# Reading an antibody interface, swap by swap

The target is a stress-response A/B barrel domain-containing protein from Microbotryomycetes.

Target sequence: MVVHHIVLFKLKPELTQEQRDTFLPICQEGLAKVPYGTSDAMGPPIYDAKAAGYEYGLYRQLKDIEEFQAYRACPEHMSLITGIVAERVAEMVSFQIEA

The first working design, an antibody Fv with heavy (HC) and light (LC) chains each numbered sequentially: VH: QVQLVQSGAEVKKPGSSVKVSCKASGGTLWVFLVNWVRQAPGQGLEWMGGITPLERSINYAQKFQGRVTITADKSTSTAYMELSSLRSEDTAVYYCARILFDAPEPDDDDFVWGQGTTVTVSS VL: QSVLTQPPSASGTPGQRVTISCSGSSSSSKRSYINWYQQLPGTAPKLLIYDNKRQFSGVPDRFSGSKSGTSASLAISGLQSEDEADYYCAAIDIFTEKEVFGGGIKLTVL

Structure prediction before any mutation:
Amino acid sequence: MVVHHIVLFKLKPELTQEQRDTFLPICQEGLAKVPYGTSDAMGPPIYDAKAAGYEYGLYRQLKDIEEFQAYRACPEHMSLITGIVAERVAEMVSFQIEA
Amino acid sequence: QVQLVQSGAEVKKPGSSVKVSCKASGGTLWVFLVNWVRQAPGQGLEWMGGITPLERSINYAQKFQGRVTITADKSTSTAYMELSSLRSEDTAVYYCARILFDAPEPDDDDFVWGQGTTVTVSS
Amino acid sequence: QSVLTQPPSASGTPGQRVTISCSGSSSSSKRSYINWYQQLPGTAPKLLIYDNKRQFSGVPDRFSGSKSGTSASLAISGLQSEDEADYYCAAIDIFTEKEVFGGGIKLTVL
């Protein structure tokens, strides 16, 4: 069954405006290098009043649980986690649906 | 190279609480799984729980559910484990460990243990 | 509720091969990874094998791991006196990130 992987981000309040503005394009560039998953979407909420303070969402499809684990463990993904995510993200929620 | 430095030994009375700290130097705890493991004298290793601070993911072993609280402070790169309602059988060495759980080729920075904190519970 | 069972002790002579076993309940299935730890007296545990069979950084090739069904093994070839230690298997559930340790096995090198 396909894994629908969803992540919501809150950025650190102390970031400069440049750091805030560049979060999305840097993440998109890094995710493009990840060799697992398809159907990427990343961006701000349409209805930010309902978004509980989350500033960005990420969606990615993996063909099954095995590919999801490979996605999580690959060097390209880990570079994002230990790099820009560790530097700029204050809170993150990770949520997966099998469907 | 990452090091985990734990707080010093503690002597506690039954019924009290202990809070052990685990501070990372040379790296961060924020995106890693931080596990807490204890070892009673002459006994094996026993997992107590763990936290991934960025994801707000906290898991406890069923045995300790209700008595253990695990937290983390990003600003100080410090994780904490608090164990309440102490009994003599809680006498043990308490370890923290930082784990990059899904690392493709983990190294010494991806799996790091603290030096241990001896907690003695006696009347 | 997962339980990992290890024999309490094992022994070998220098240069020989020893195999340390770890057996578990059904929860050590495809959802779980097995790690192996070495613990010298008075020290924190040290990771030897992760993800069932992968050697951790800096671990000699003479340490190897395998997993079959609910059973896992750590093999030590070319046994050396410094291999005398306690050895623990641990199972980590992929979904819950919960961990369970085996009871440990004391290896004596004669």

All structures here, and all judgments of stronger, weaker or unchanged binding, are computed rather than measured.

## LC I94L

Would LC I94L disrupt binding to the target? No, predicted binding looks undisturbed. In CDR-L3, LC Ile94 rests against Gln69 on a target helix, while leucine only grazes it. A snug fit here seems dispensable, and the working design keeps isoleucine.

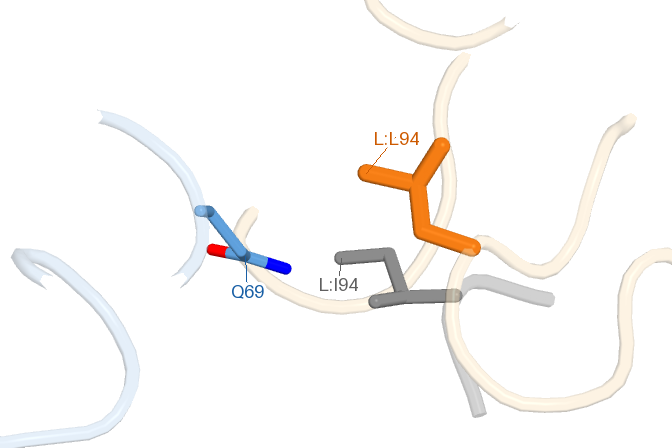
LC I94L beside target Gln69, with the old side chain gray, the new one orange and the target's residues blue. The close-ups each come from a single predicted structure, whose polar contacts are dashed; the text follows the consensus of the predictions, so the two can differ.

## HC D102E

If HC D102E were the only difference from the working design, would binding remain the same? Yes, it is predicted to stay about level. HC Asp102, in CDR-H3, touches target Arg72 and Ala73 and forms a salt bridge with the arginine. The longer glutamate loses Ala73 but preserves the bridge, which may explain the tie. Aspartate stays.

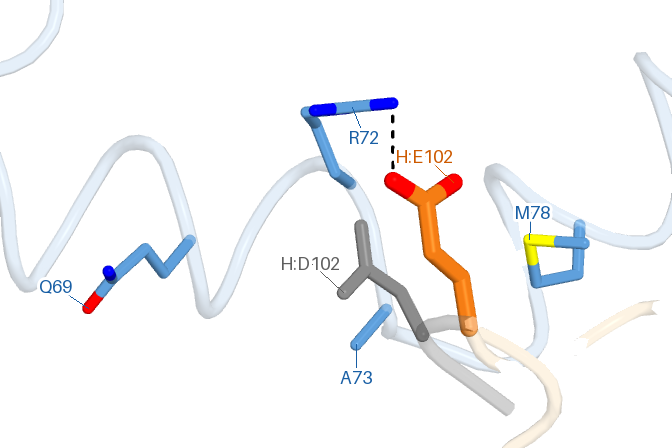
HC D102E with target Gln69, Arg72, Ala73 and Met78.

## HC R56Q

Is the HC R56Q candidate a stronger binder? No, it is predicted to bind about as well. HC Arg56, in CDR-H2, makes a salt bridge with Glu91 on a target strand. Neutral glutamine hardly reaches that residue, but framework HC Lys74 gains a hydrogen bond to the backbone of target Ala90, perhaps compensating. Arginine remains.

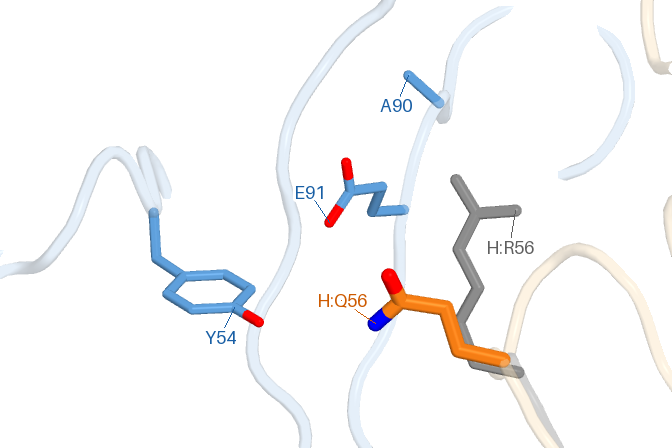
HC R56Q with target Tyr54, Ala90 and Glu91.

## LC E97D

Does LC E97D improve binding, or is it a liability? It is a predicted liability. LC Glu97, in CDR-L3, forms a salt bridge with target Arg72. Aspartate carries the same charge on a shorter arm and may fall short, though this candidate has no reliable structure to check. Glutamate stays.

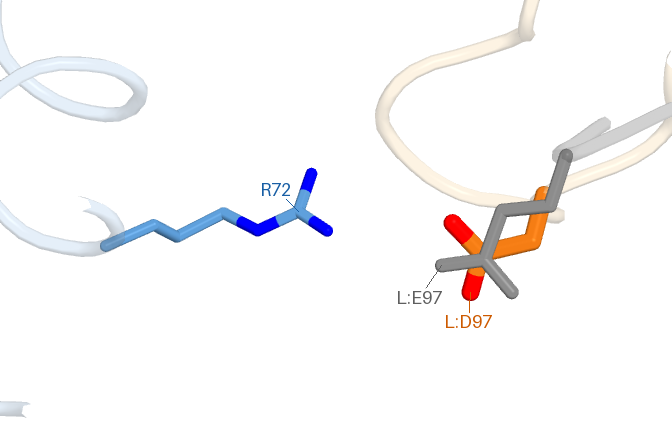
LC E97D with target Arg72.

## HC R56Y

What would you expect if HC R56Y were applied to the binder? Expect roughly unchanged binding. Tyrosine cannot reproduce the salt bridge from HC Arg56 to target Glu91, again suggesting that the charge matters little. Its own placement is uncertain, and the swap is set aside.

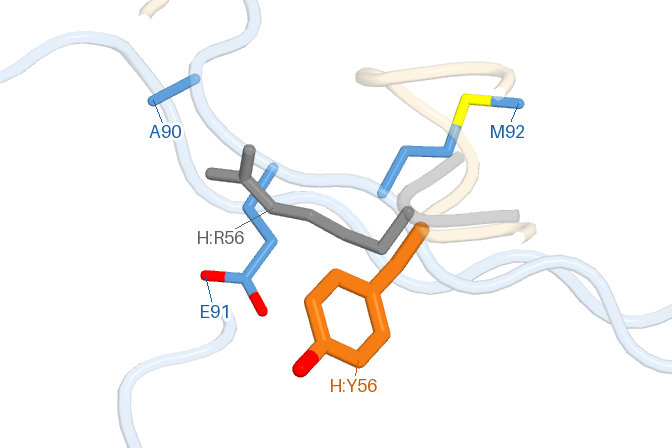
HC R56Y with target Ala90, Glu91 and Met92.

## HC L54I

Would HC L54I disrupt binding? No, it enhances predicted binding. At this CDR-H2 position, both residues lie against target Val89, Glu91 and Met92 and share a backbone hydrogen bond with Met92.

Elsewhere, HC Trp30 gains a hydrogen bond to the target's Ala90 backbone, HC Leu100 meets target Thr82 and LC Phe95 meets target Phe68, while HC Pro104 leaves target Ala73. Isoleucine branches close to the backbone and favors extended conformations, which may suit pairing with a strand. The swap joins the working design.

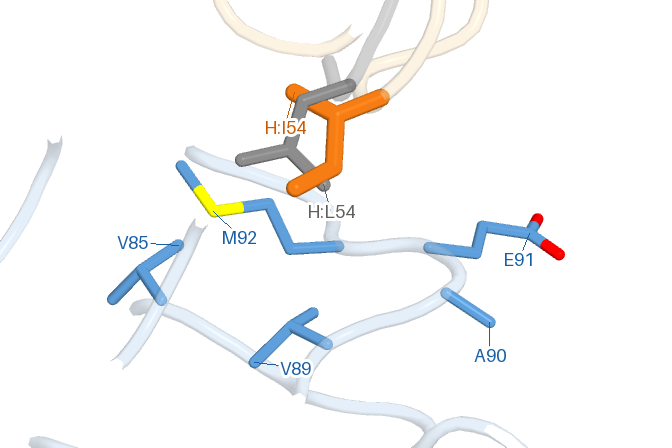
HC L54I with target Val85, Val89, Ala90, Glu91 and Met92.

## HC V31G

If HC V31G were the only difference, would binding remain the same? No, it is predicted to fall sharply. HC Val31, in CDR-H1, sits against Ala86 on a target helix. Glycine removes that hydrophobic side chain and may loosen the loop, although no dependable bound structure confirms this. Valine stays.

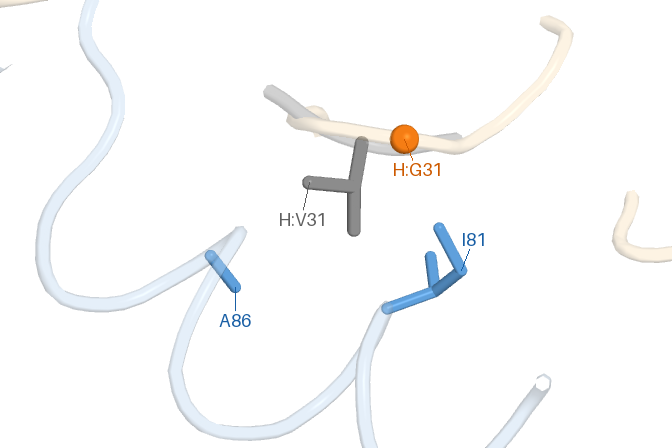
HC V31G laid onto the working design's pose, with target Ile81 and Ala86.

## HC R56W

Is the HC R56W candidate a stronger binder? No, its computed binding is about the same. Tryptophan gives up the salt bridge to target Glu91 and finds no lasting contact. The HC Trp30 hydrogen bond shifts from target Ala90 to Val89, and HC Asp102 loses its packing against target Arg72. HC position 56 appears tolerant, and arginine is retained.

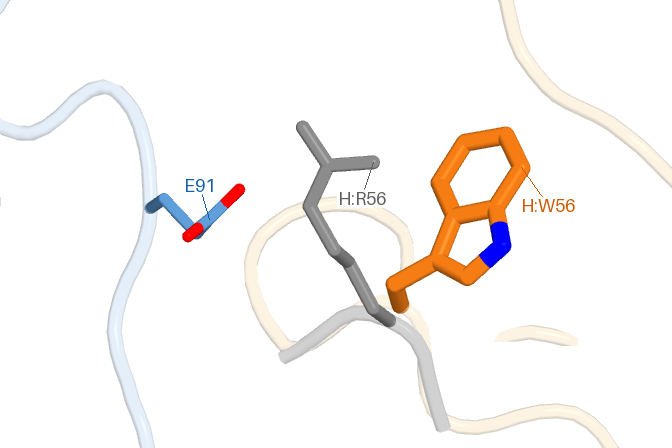
HC R56W with target Glu91.

## HC D110E

Does HC D110E improve binding, or is it a liability? Neither; it is predicted to be neutral. Neither acid holds a steady contact with the target from this CDR-H3 position. Farther away, HC Lys74 gains a salt bridge to target Glu14 and HC Leu100 leaves target Thr82. The working design is unchanged.

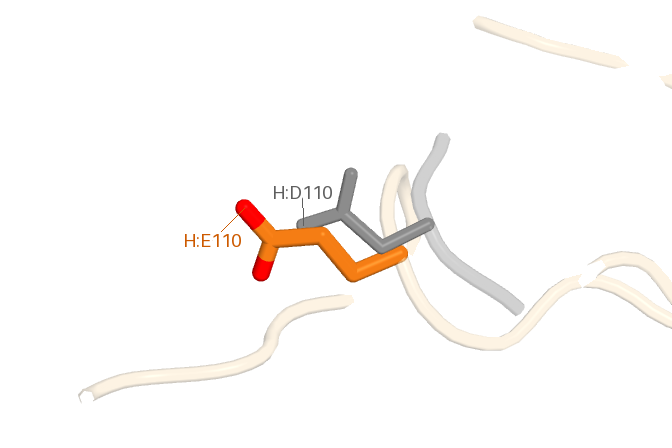
HC D110E, with no target residue near enough to draw.

## HC D102Y

What would you expect from HC D102Y? Expect stronger binding, probably. Tyrosine forfeits aspartate's salt bridge to target Arg72 but still lies against both Arg72 and Ala73. A broad ring may cover this helical surface better than a small acid, and it costs less to withdraw from water.

HC Pro104 also regains target Ala73 and HC Lys74 pairs with target Glu14, while HC Leu100 loses target Thr82. The swap is carried forward.

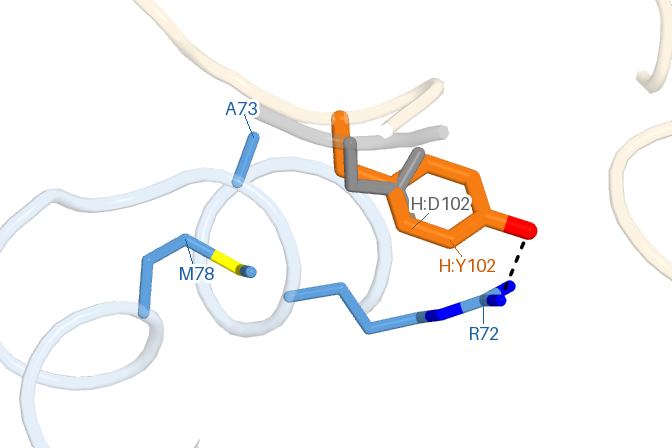
HC D102Y with target Arg72, Ala73 and Met78.

## LC F95V

Would LC F95V disrupt binding? Yes, modelled binding weakens. LC Phe95, in CDR-L3, leans on target Ile65, whereas valine makes no stable contact, probably because it is too short to reach that hydrophobic spot. The bridge from HC Lys74 to target Glu14 also disappears. Phenylalanine stays.

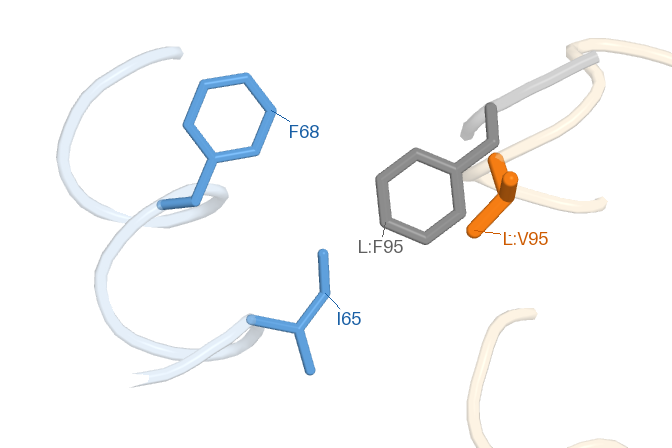
LC F95V with target Ile65 and Phe68.

## HC P104E

With HC P104E as the only difference, would binding remain the same? No, it is predicted to increase greatly. HC Pro104, in CDR-H3, touches target Ala73 and Pro75. Glutamate lets go of Pro75, stays against Ala73 and adds a backbone-to-backbone hydrogen bond with it. HC Ala103 now reaches target Met78, while HC Lys74 loses target Glu14.

Proline restricts the backbone and lacks an amide hydrogen, so the gain may owe more to removing it than to adding a charge. The working design takes the swap.

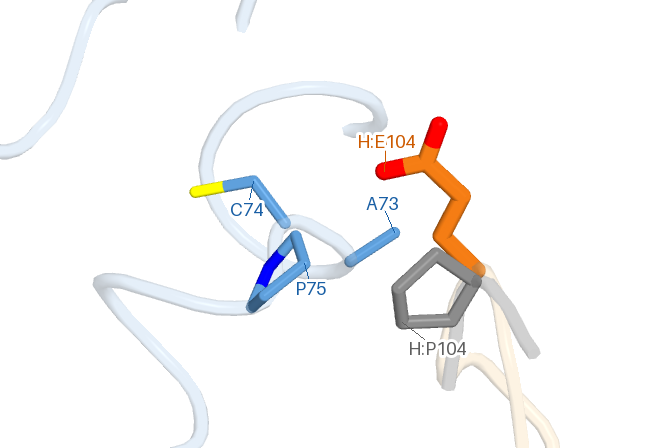
HC P104E with target Ala73, Cys74 and Pro75.

## HC W30S

Is the HC W30S candidate a stronger binder? Yes, it is predicted to be stronger. HC Trp30, in CDR-H1, hydrogen-bonds to the backbone of target Ala90. Serine merely brushes target Ala86, and HC Lys74 takes over the bond to Ala90, while HC Glu55 loses target Met92. Removing the bulky ring may give the lysine room, though the contacts do not fully explain the gain. Serine is carried forward.

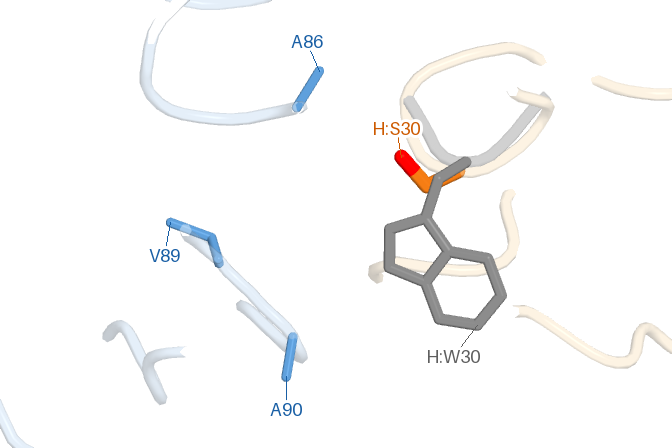
HC W30S with target Ala86, Val89 and Ala90.

## HC V31W

Does HC V31W improve binding, or is it a liability? It is a severe liability in the prediction. HC Val31 now nestles against target Ile81 and Ala86. Tryptophan touches these and Thr82 too, but HC Ile54 loses target Glu91. Since glycine also fares badly, the site seems to need a particular size, with a large ring perhaps pushing the neighboring loop out of place. Valine remains.

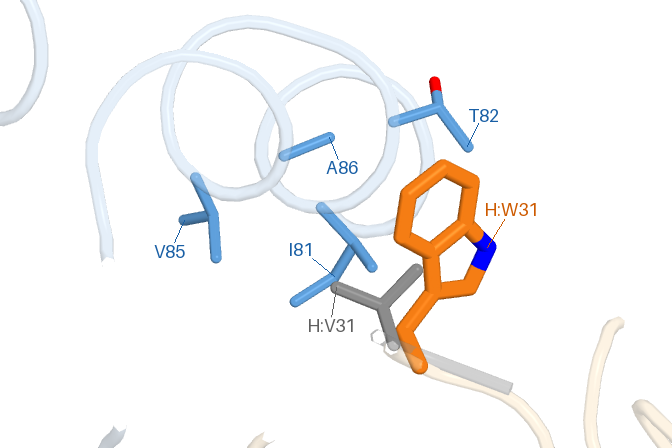
HC V31W with target Ile81, Thr82, Val85 and Ala86.

## LC F95Y

What would you expect if LC F95Y were applied? Expect about the same binding. Tyrosine meets target Ile65 more lightly than phenylalanine does, and HC Glu105 gains contact with target Pro75. Set beside the valine result, this suggests that an aromatic ring is useful here, with or without a hydroxyl. Phenylalanine is kept.

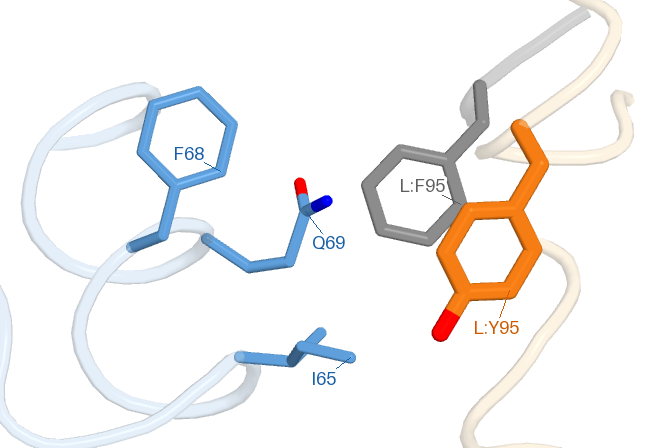
LC F95Y with target Ile65, Phe68 and Gln69.

## HC A103G

Would HC A103G disrupt binding? Yes, predicted binding drops. HC Ala103, in CDR-H3, rests on target Met78, while glycine only skims target Ala73. HC Lys74 also loses its bond to target Ala90. The missing methyl group and a floppier loop could both contribute. Alanine stays.

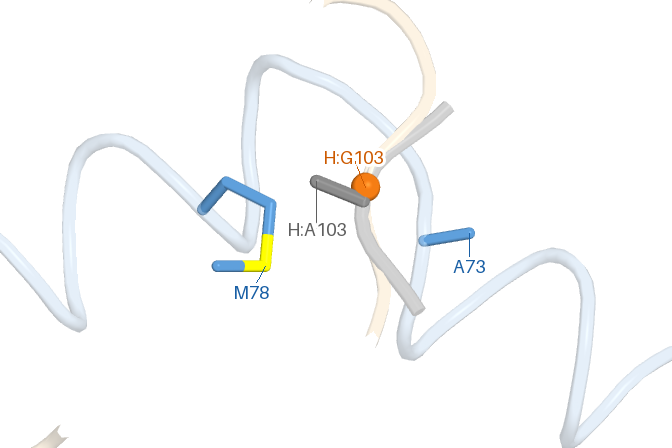
HC A103G with target Ala73 and Met78.

## HC Y102F

If HC Y102F were the only difference, would binding remain the same? Yes, it is computed to be much the same. HC Tyr102 now lies against target Arg72 and Met78, while phenylalanine only grazes these, Gln69 and Ala73. HC Leu100 gains target Thr82 and HC Glu105 gains target Pro75, but LC Glu97 loses its bridge to target Arg72. The ring seems to matter more than the hydroxyl. Tyrosine remains.

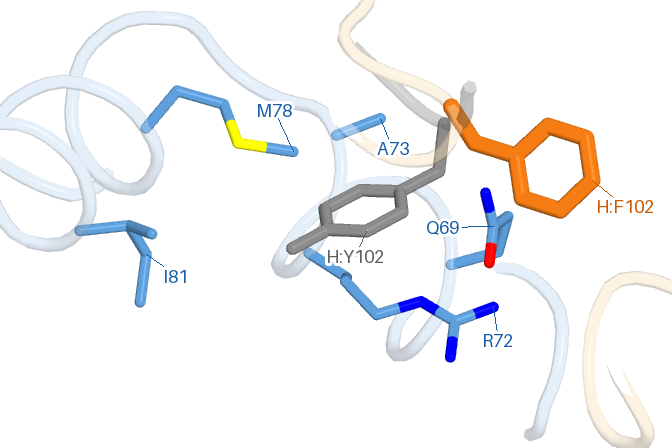
HC Y102F with target Gln69, Arg72, Ala73, Met78 and Ile81.

## What this target wants from a binder

The best design combines HC L54I, D102Y, P104E and W30S. It is predicted to bind far better than the starting design, and its interface is modelled with confidence.

Its sequence: VH: QVQLVQSGAEVKKPGSSVKVSCKASGGTLSVFLVNWVRQAPGQGLEWMGGITPIERSINYAQKFQGRVTITADKSTSTAYMELSSLRSEDTAVYYCARILFYAEEPDDDDFVWGQGTTVTVSS VL: QSVLTQPPSASGTPGQRVTISCSGSSSSSKRSYINWYQQLPGTAPKLLIYDNKRQFSGVPDRFSGSKSGTSASLAISGLQSEDEADYYCAAIDIFTEKEVFGGGIKLTVL

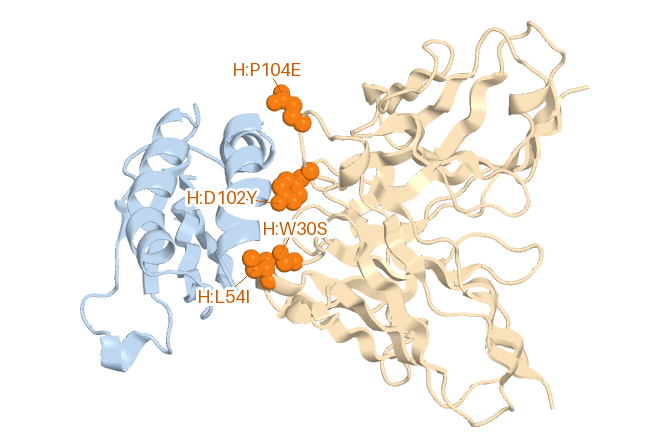
The whole final complex, with the target pale blue, the binder pale orange and side chains that differ from the start as orange spheres.

Along the target's helices, the predictions favor well-sized nonpolar surfaces: compact HC Val31 against Ile81 and Ala86, an aromatic ring at HC 102 by Arg72 and Met78, HC Ala103 joining HC Leu100 on Met78, and an aromatic ring at LC 95 near Ile65.

They also favor backbone pairing, with HC Ile54 bonding to target Met92 and HC Glu104, in place of proline, bonding to target Ala73. A small serine is preferred to tryptophan at HC 30.

Salt bridges appear less decisive, as HC 56 and HC 102 both accept uncharged residues. LC 97 prefers glutamate to aspartate, although its bridge can lapse without a net predicted cost. The swaps to avoid are those that shorten LC Phe95, LC Glu97 or HC Ala103 and, above all, those that make HC Val31 much smaller or much larger.